Student: The target is a YmaF family protein from Eubacteriales, and the site is a stretch of beta strands with adjoining loops.

Target sequence: MNEDIKKPCHPKQHVHEVTGSVKIAGCCEYAHNHRFATVSSEAIPCDGTHVHEVKFQTDSCNGHTHEFCGTSSPAIDVGCGKHVHLIKGCTSMDAGHKHDFIVATLIENPVCD

Starting minibinder, 80 residues: SEEEELFIRALVAIAKNSKDGKKHLEKFDSIDLSDKEKVRKVVEEVDIEEDLREALLNFFRNEDPEQARGFIRTILRAIN

The predicted pose of the binder on its target:
């Protein structure tokens, strides 16, 4: 144990904004996509790094929406002490189809005093 | 995935190029990413390792433009 165990200086909990669009699905005149914007869960410790749970409902297109619930990649450093996460997945089945997507979160916005 | 992570690392490597790094990322954000010749020309202008250059080209070829633009904008925000 080192002397830093009692200090308040440790990584603060944080969340990430997650905005993006799902890939196009559907054929011909029915080809479409959806947009989403959400905020992740707080950090979940995982093997020397962390992940986040991500959950969203897309916007409505052609009278329907889709949902997603899943876990991000571990943190990916992007310099200057900042990081992002990847989410790659597939939405719920709605209106007879799904949409694949990949998105990177925005950098963290830690609650730090 | 490894391909998306390599793309992010390539974008970060471009940003760290002190000569024109941020300018190159802004150029990606300003062009039509579905125009593969314009994308190729911008990729040729950046000074990065060949494996990262190939990762850029592969990602732009395999993903739709809106997905790629999202990643570019994420990295631009990270370096501001």
């Amino acid at each position: 144990m080192n002397e830093d165990i009692k200090k308040p200086c440790h990584p603060k909990q944080h969340v990430h904004e997650v905005t993006g669009s799902v890939k196009i699905a559907g054929c011909c005149e029915y080809a479409h996509n959806h947009r989403f914007a959400t905020v992740s869960s707080e950090a979940i410790p995982c093997d020397g790094t962390h992940v986040h749970e991500v959950k969203f409902q897309t916007d409505s297109c052609n009278g329907h929406t889709h949902e997603f619930c899943g876990t991000s990649s571990p943190a990916i450093d992007v310099g200057c002490g900042k990081h992002v996460h990847l989410i790659k997945g597939c939405t719920s089945m709605d209106a007879g189809h799904k949409h694949d997507f990949i998105v990177a979160t925005l950098i963290e916005n830690p609650v730090c005093d | 995935s490894e391909e998306e992570e390599l793309f992010i690392r390539a974008l970060v490597a471009i940003a760290k190029n002190s000569k024109d790094g941020k300018k190159h990322l802004e150029k990606f954000d300003s062009i039509d990413l579905s125009d593969k010749e314009k994308v190729r020309k911008v990729v040729e202008e950046v000074d990065i390792e060949e494996d990262l250059r190939e990762a850029l080209l592969n990602f732009f070829r395999n993903e739709d433009p809106e997905q790629a633009r999202g990643f570019i904008r994420t990295i631009l925000r990270a370096i501001n």

How do they meet?

Tutor: All structures and outcomes here are computed predictions, untested by experiment. The binder's helix 1 lies against the target's hydrophobic Ile76, Val78 and Leu86. Its helix 5 and the preceding loop cover the target's Ser21, Lys23 and the stretch from Ile102 to Leu106. Each mutant is made from the running best, initially this design.

Student: The binder's Arg77, on helix 5, rests against the target's Leu106. Does R77E hurt binding?

Tutor: Yes, predicted binding suffers badly, and the mutant cannot be placed reliably on the target. Glutamate reverses the charge and shortens the side chain, and either could matter.

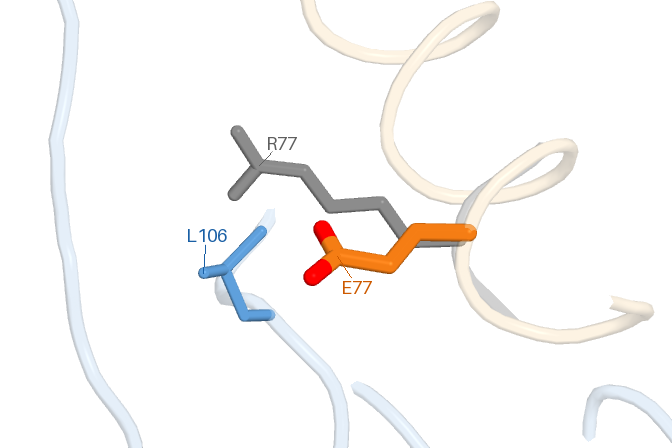
R77E overlaid on the earlier pose beside Leu106, with the old side chain gray, the new one orange and target residues blue. Throughout, dashed lines are the polar contacts of just the one model drawn; the description keeps to bonds found in a majority of the models.

Student: R77K puts lysine at that same Leu106 contact. Does it strengthen, weaken or preserve binding?

Tutor: It weakens it greatly, by this estimate, again with no dependable pose. Positive charge alone seems insufficient. Arginine's reach and flat guanidinium group may cover the leucine as neither replacement can.

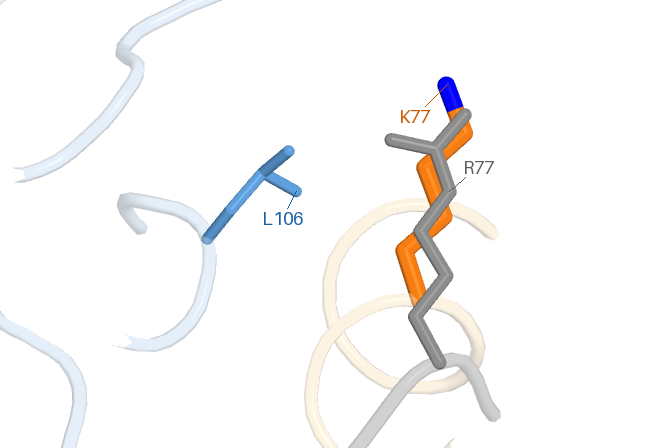
R77K beside the target's Leu106.

Student: Glu66, on the binder's helix 5, only grazes the target's Ser21 and Asn33. Is the E66M mutant worse than the running best?

Tutor: Yes, it is predicted to be worse, and its placement is uncertain. Such faint contacts don't explain the loss.

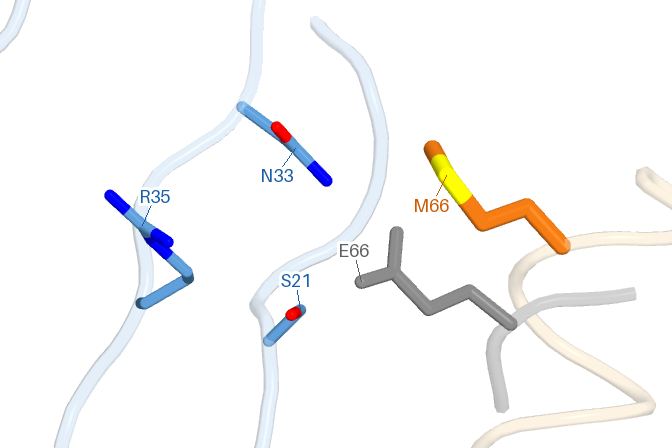
E66M with the target's Ser21, Asn33 and Arg35.

Student: Ile8, on the binder's helix 1, sits against the target's Ile76 and Leu86. Is I8L a help, a hindrance or neither?

Tutor: A hindrance, as modelled. Leu8 keeps Leu86 but loses Ile76, and the binder shifts. Its Lys16 and Ile79 now reach the target's Asp77 and Val78 respectively, but its Glu4 leaves Leu86, Glu5 leaves Ile76, and Glu63 loses a salt bridge to Lys23. Isoleucine's branching probably helps seat the helix in a way that equal bulk cannot.

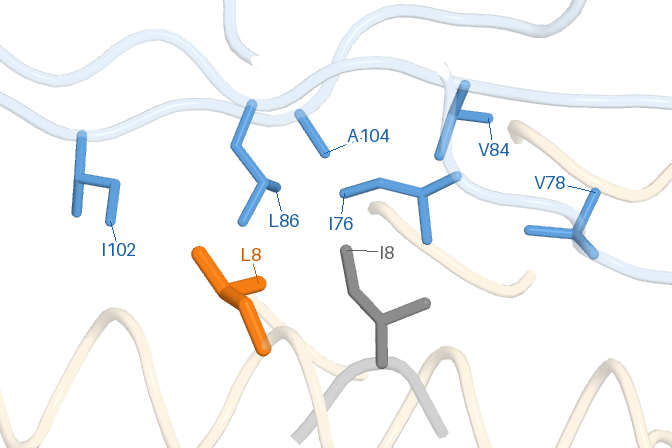
I8L among the target's Ile76, Val78, Val84, Leu86, Ile102 and Ala104.

Student: Phe71, on the binder's helix 5, covers the target's Leu86, Ile102, Val103 and Ala104. Where does F71Y stand against the running best?

Tutor: Behind it in predicted binding, with no trustworthy pose. The added hydroxyl may crowd this hydrophobic patch or be buried without a hydrogen-bond partner.

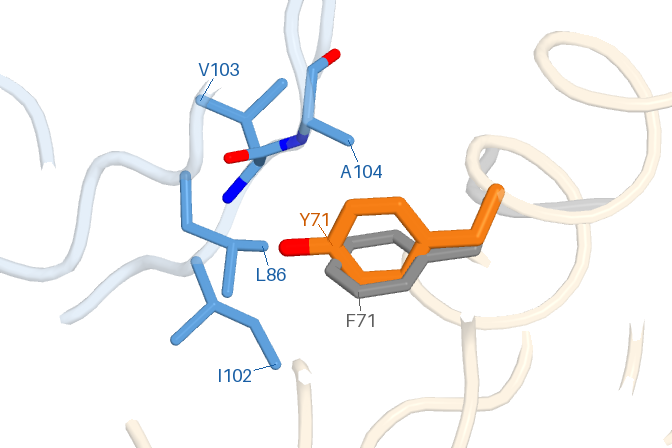
F71Y overlaid on the earlier pose, with the target's Leu86, Ile102, Val103 and Ala104.

Student: The binder's loop residue Glu63 forms a salt bridge with the target's Lys23 and touches Ile102. Does E63Y hurt binding?

Tutor: Yes, it is expected to, and the docking becomes uncertain. Tyrosine removes the charge that pairs with Lys23, and its ring apparently cannot compensate.

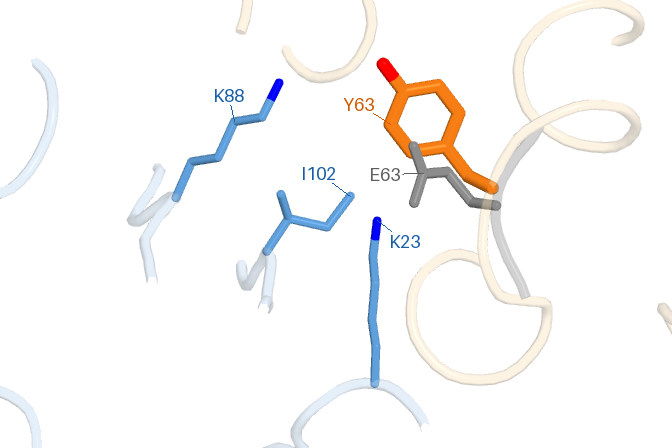
E63Y overlaid on the earlier pose, with the target's Lys23, Lys88 and Ile102.

Student: Glu5, on the binder's helix 1, leans on the target's Ile76. What is your estimate for E5D?

Tutor: Much weaker predicted binding, with no settled pose. Aspartate keeps the charge but is a carbon shorter and less suited to helices, so it may fall short of Ile76 or loosen helix 1.

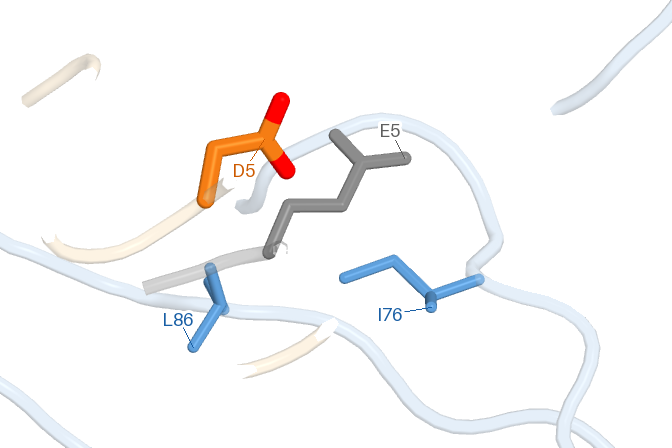
E5D near the target's Ile76 and Leu86.

Student: Gln67, on the binder's helix 5, hydrogen-bonds to the target's backbone at Ser21 and Ile102 and lies against Lys23 and Ile102. Is Q67L worse than the running best?

Tutor: Yes, it is computed to be worse, and no clear pose emerges. Leucine's side chain cannot make hydrogen bonds, which likely leaves those backbone groups unsatisfied.

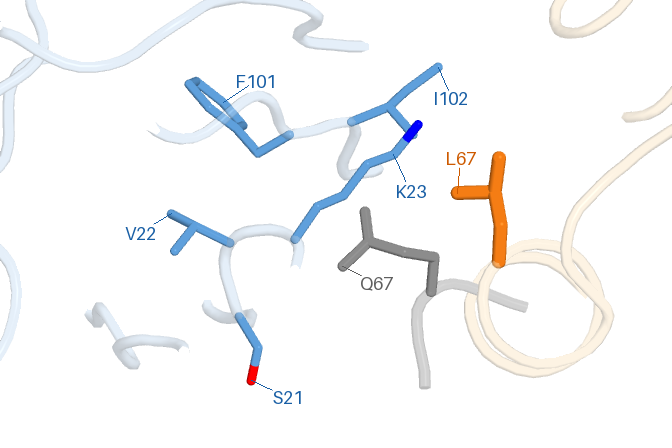
Q67L with the target's Ser21, Val22, Lys23, Phe101 and Ile102.

Student: F71M replaces the binder's ring over the target's Leu86 and Ile102 to Ala104. What is the verdict?

Tutor: A predicted help, and this mutant becomes the running best. Met71 retains only Ile102, while the binder's Asp64 gains contact with the target's Lys23. A flexible chain may let the binder settle better than either phenylalanine's or tyrosine's rigid ring, even though it touches less.

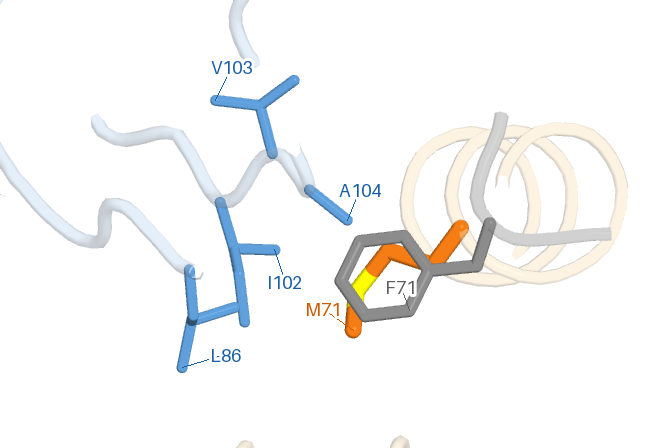
F71M with the target's Leu86, Ile102, Val103 and Ala104.

Student: With Met71 in place, the binder's Gln67 still bonds to the target's Ser21 and Ile102 backbone and touches Lys23. Where does Q67E stand?

Tutor: Far behind the running best in the prediction, without a reliable pose. Glutamate has glutamine's shape, but its side chain cannot donate a hydrogen bond. Burying its charge beside backbone carbonyls is probably costly, even near Lys23.

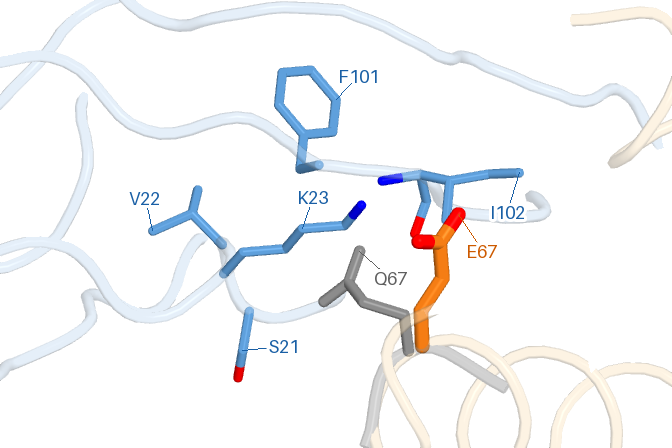
Q67E overlaid on the earlier pose, with the target's Ser21, Lys23 and Ile102.

Student: Lys16, on the binder's helix 1, just brushes the target's Val78 and Gly79. Does K16R hurt binding?

Tutor: No, it is predicted to help, and it joins F71M in the running best. Arg16 hydrogen-bonds to Val78's backbone and rests on Gly79, though the binder's Thr74 loses contact with the target's Leu106. Arginine's longer reach and extra donors plausibly turn a glancing touch into an anchor.

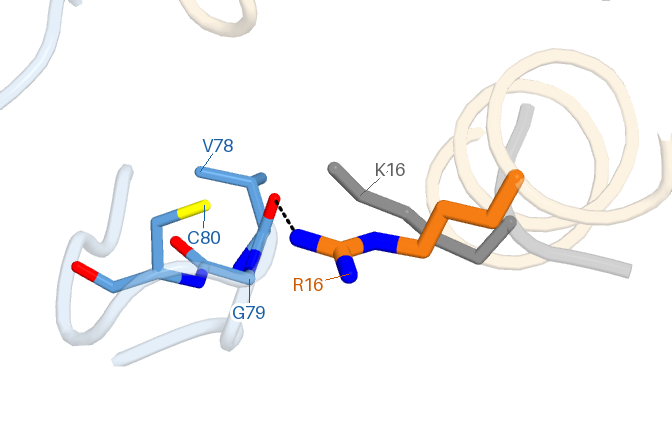
K16R with the target's Val78, Gly79 and Cys80.

Student: One turn away, the binder's Val12 meets the target's Val78. Does V12R strengthen, weaken or preserve binding?

Tutor: It weakens it sharply, by this estimate, leaving the placement in doubt. A long, charged side chain probably fits poorly where small hydrophobic ones meet.

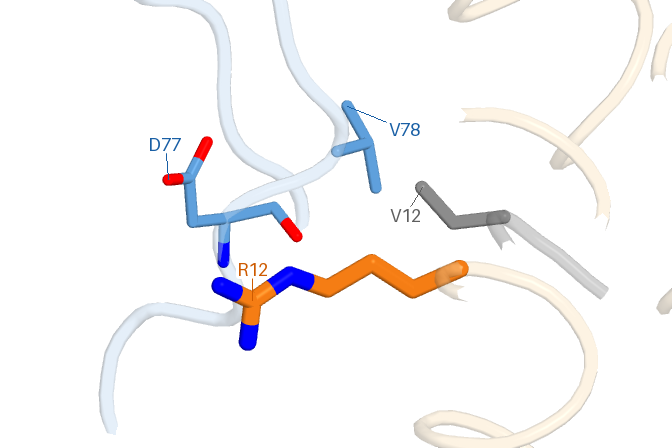
V12R beside the target's Asp77 and Val78.

Student: Thr74, on the binder's helix 5, touches the target's Ala104. Is T74N worse than the running best?

Tutor: No, it is modelled as better, and is carried forward with F71M and K16R. Asn74 hydrogen-bonds to the target's backbone at Thr19 and Ala104 and lies against Leu106. Its amide can both donate and accept, which seems to suit these exposed backbone groups.

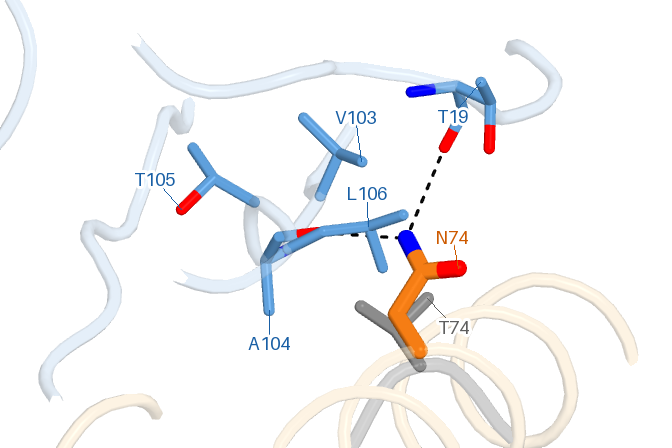
T74N with the target's Thr19, Val103, Ala104, Thr105 and Leu106.

Student: Q67S shortens the binder residue that bonds to the target's Ser21 and Ile102 backbone. A help, a hindrance or neither?

Tutor: A hindrance to predicted binding. Ser67 only skims Lys23 and Ile102, and the hydrogen bonds are gone. The binder also loses Glu4's packing against the target's Lys88 and Phe59's against Ile102. Serine is polar but presumably too short.

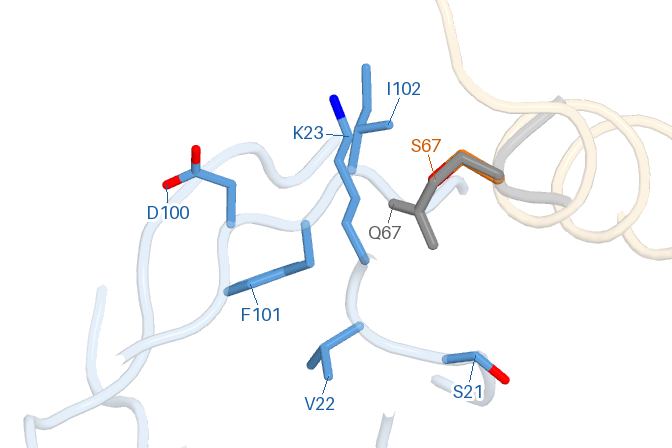
Q67S with the target's Ser21, Lys23, Asp100 and Ile102.

Student: The binder's loop residue Asp64 rests against the target's Lys23. Where does D64E stand?

Tutor: Level with the running best, as computed, so Asp64 stays. Glu64 keeps the Lys23 contact and adds a hydrogen bond to the target's Ile24 backbone. The cost of ordering a longer side chain may cancel that gain.

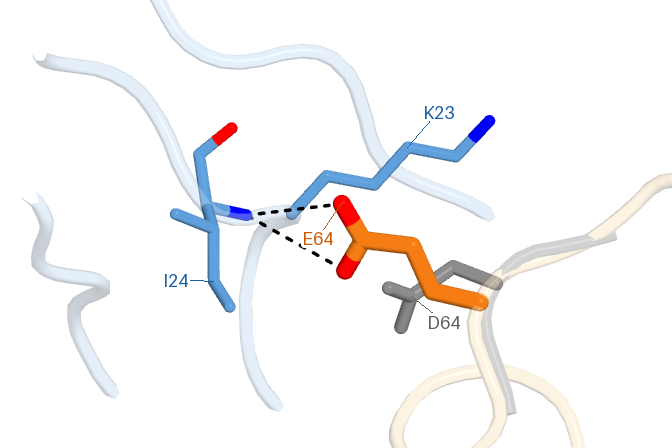
D64E with the target's Lys23 and Ile24.

Student: Leu52, on the binder's helix 4, has no consistent contact with the target. Does L52Y hurt binding?

Tutor: No, predicted binding is essentially unchanged, and the swap is not kept. Tyr52 makes no lasting contact either, so it likely lies too far away to matter.

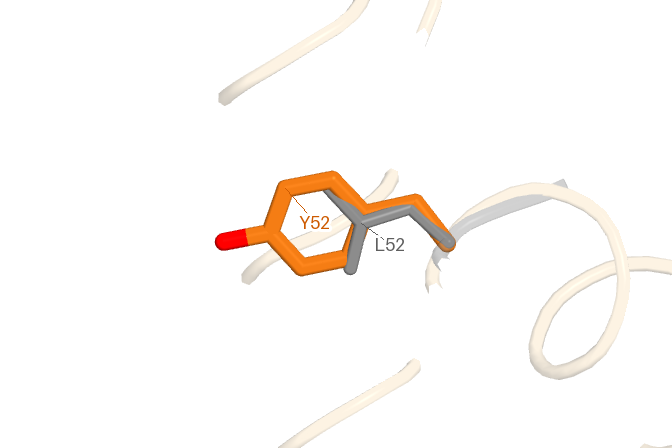
L52Y, with no target residue close enough to draw.

Student: Q67G removes the binder side chain that meets the target's Ser21, Lys23 and Ile102. What is your estimate?

Tutor: Binding is expected to weaken greatly. Gly67 holds no steady contact with the target. Losing the hydrogen bonds and packing is the likely cause, and glycine may also destabilize helix 5.

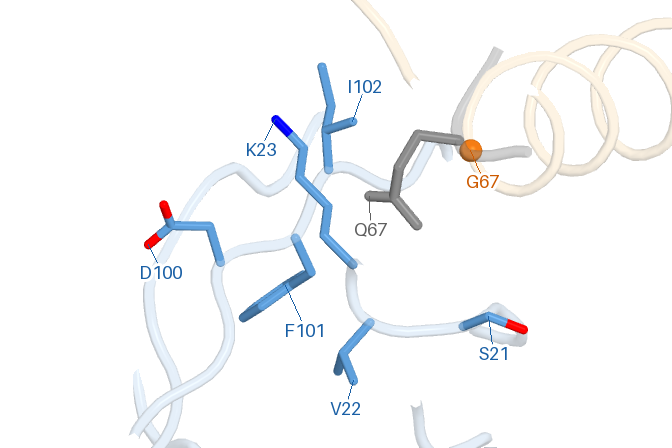
Q67G with the target's Ser21, Lys23, Asp100 and Ile102.

Student: Which design comes out best overall?

Tutor: The one carrying K16R, F71M and T74N. It is predicted to bind far better than the start, with a confidently modelled interface.

Its sequence: SEEEELFIRALVAIARNSKDGKKHLEKFDSIDLSDKEKVRKVVEEVDIEEDLREALLNFFRNEDPEQARGMIRNILRAIN

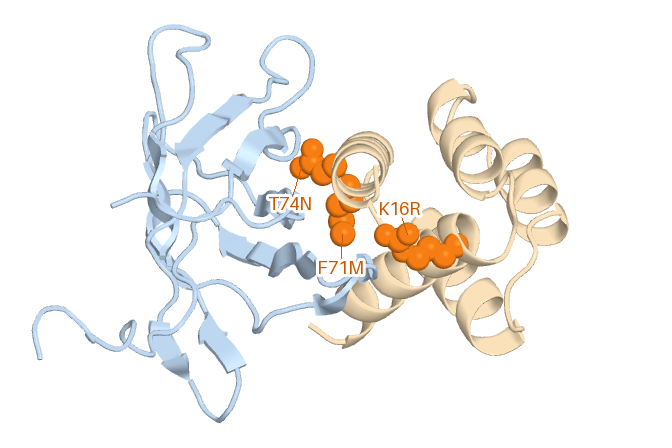
The final complex, with the target pale blue, the binder pale orange and the side chains that differ from the start as orange spheres.

Student: So what does this target want from a binder?

Tutor: The predictions favor side chains that hydrogen-bond to its exposed backbone around a hydrophobic patch. The binder's Gln67 does so at Ser21 and Ile102, its Asn74 at Thr19 and Ala104, and its Arg16 at Val78. Position 67 appears to need a neutral amide with enough reach, since leucine, glutamate, serine and glycine all fall behind.

On the patch, they favor particular shapes: the binder's branched Ile8 against Ile76 and Leu86, small Val12 against Val78, and flexible Met71, alongside Phe59, against Ile102. Around it, they favor the binder's long Glu5 and Arg77 lying over Ile76 and Leu106 respectively, and its acidic Glu63 paired with Lys23. The binder's Glu4 also pairs with the target's Lys88, though no swap tests it.

They argue against tyrosine at binder positions 63 and 71, a bulky charge at 12, an acid at 77 and, for unclear reasons, methionine at 66. They also discourage assuming that a similar residue is safe, since I8L loses predicted binding, and E5D and R77K lose a great deal.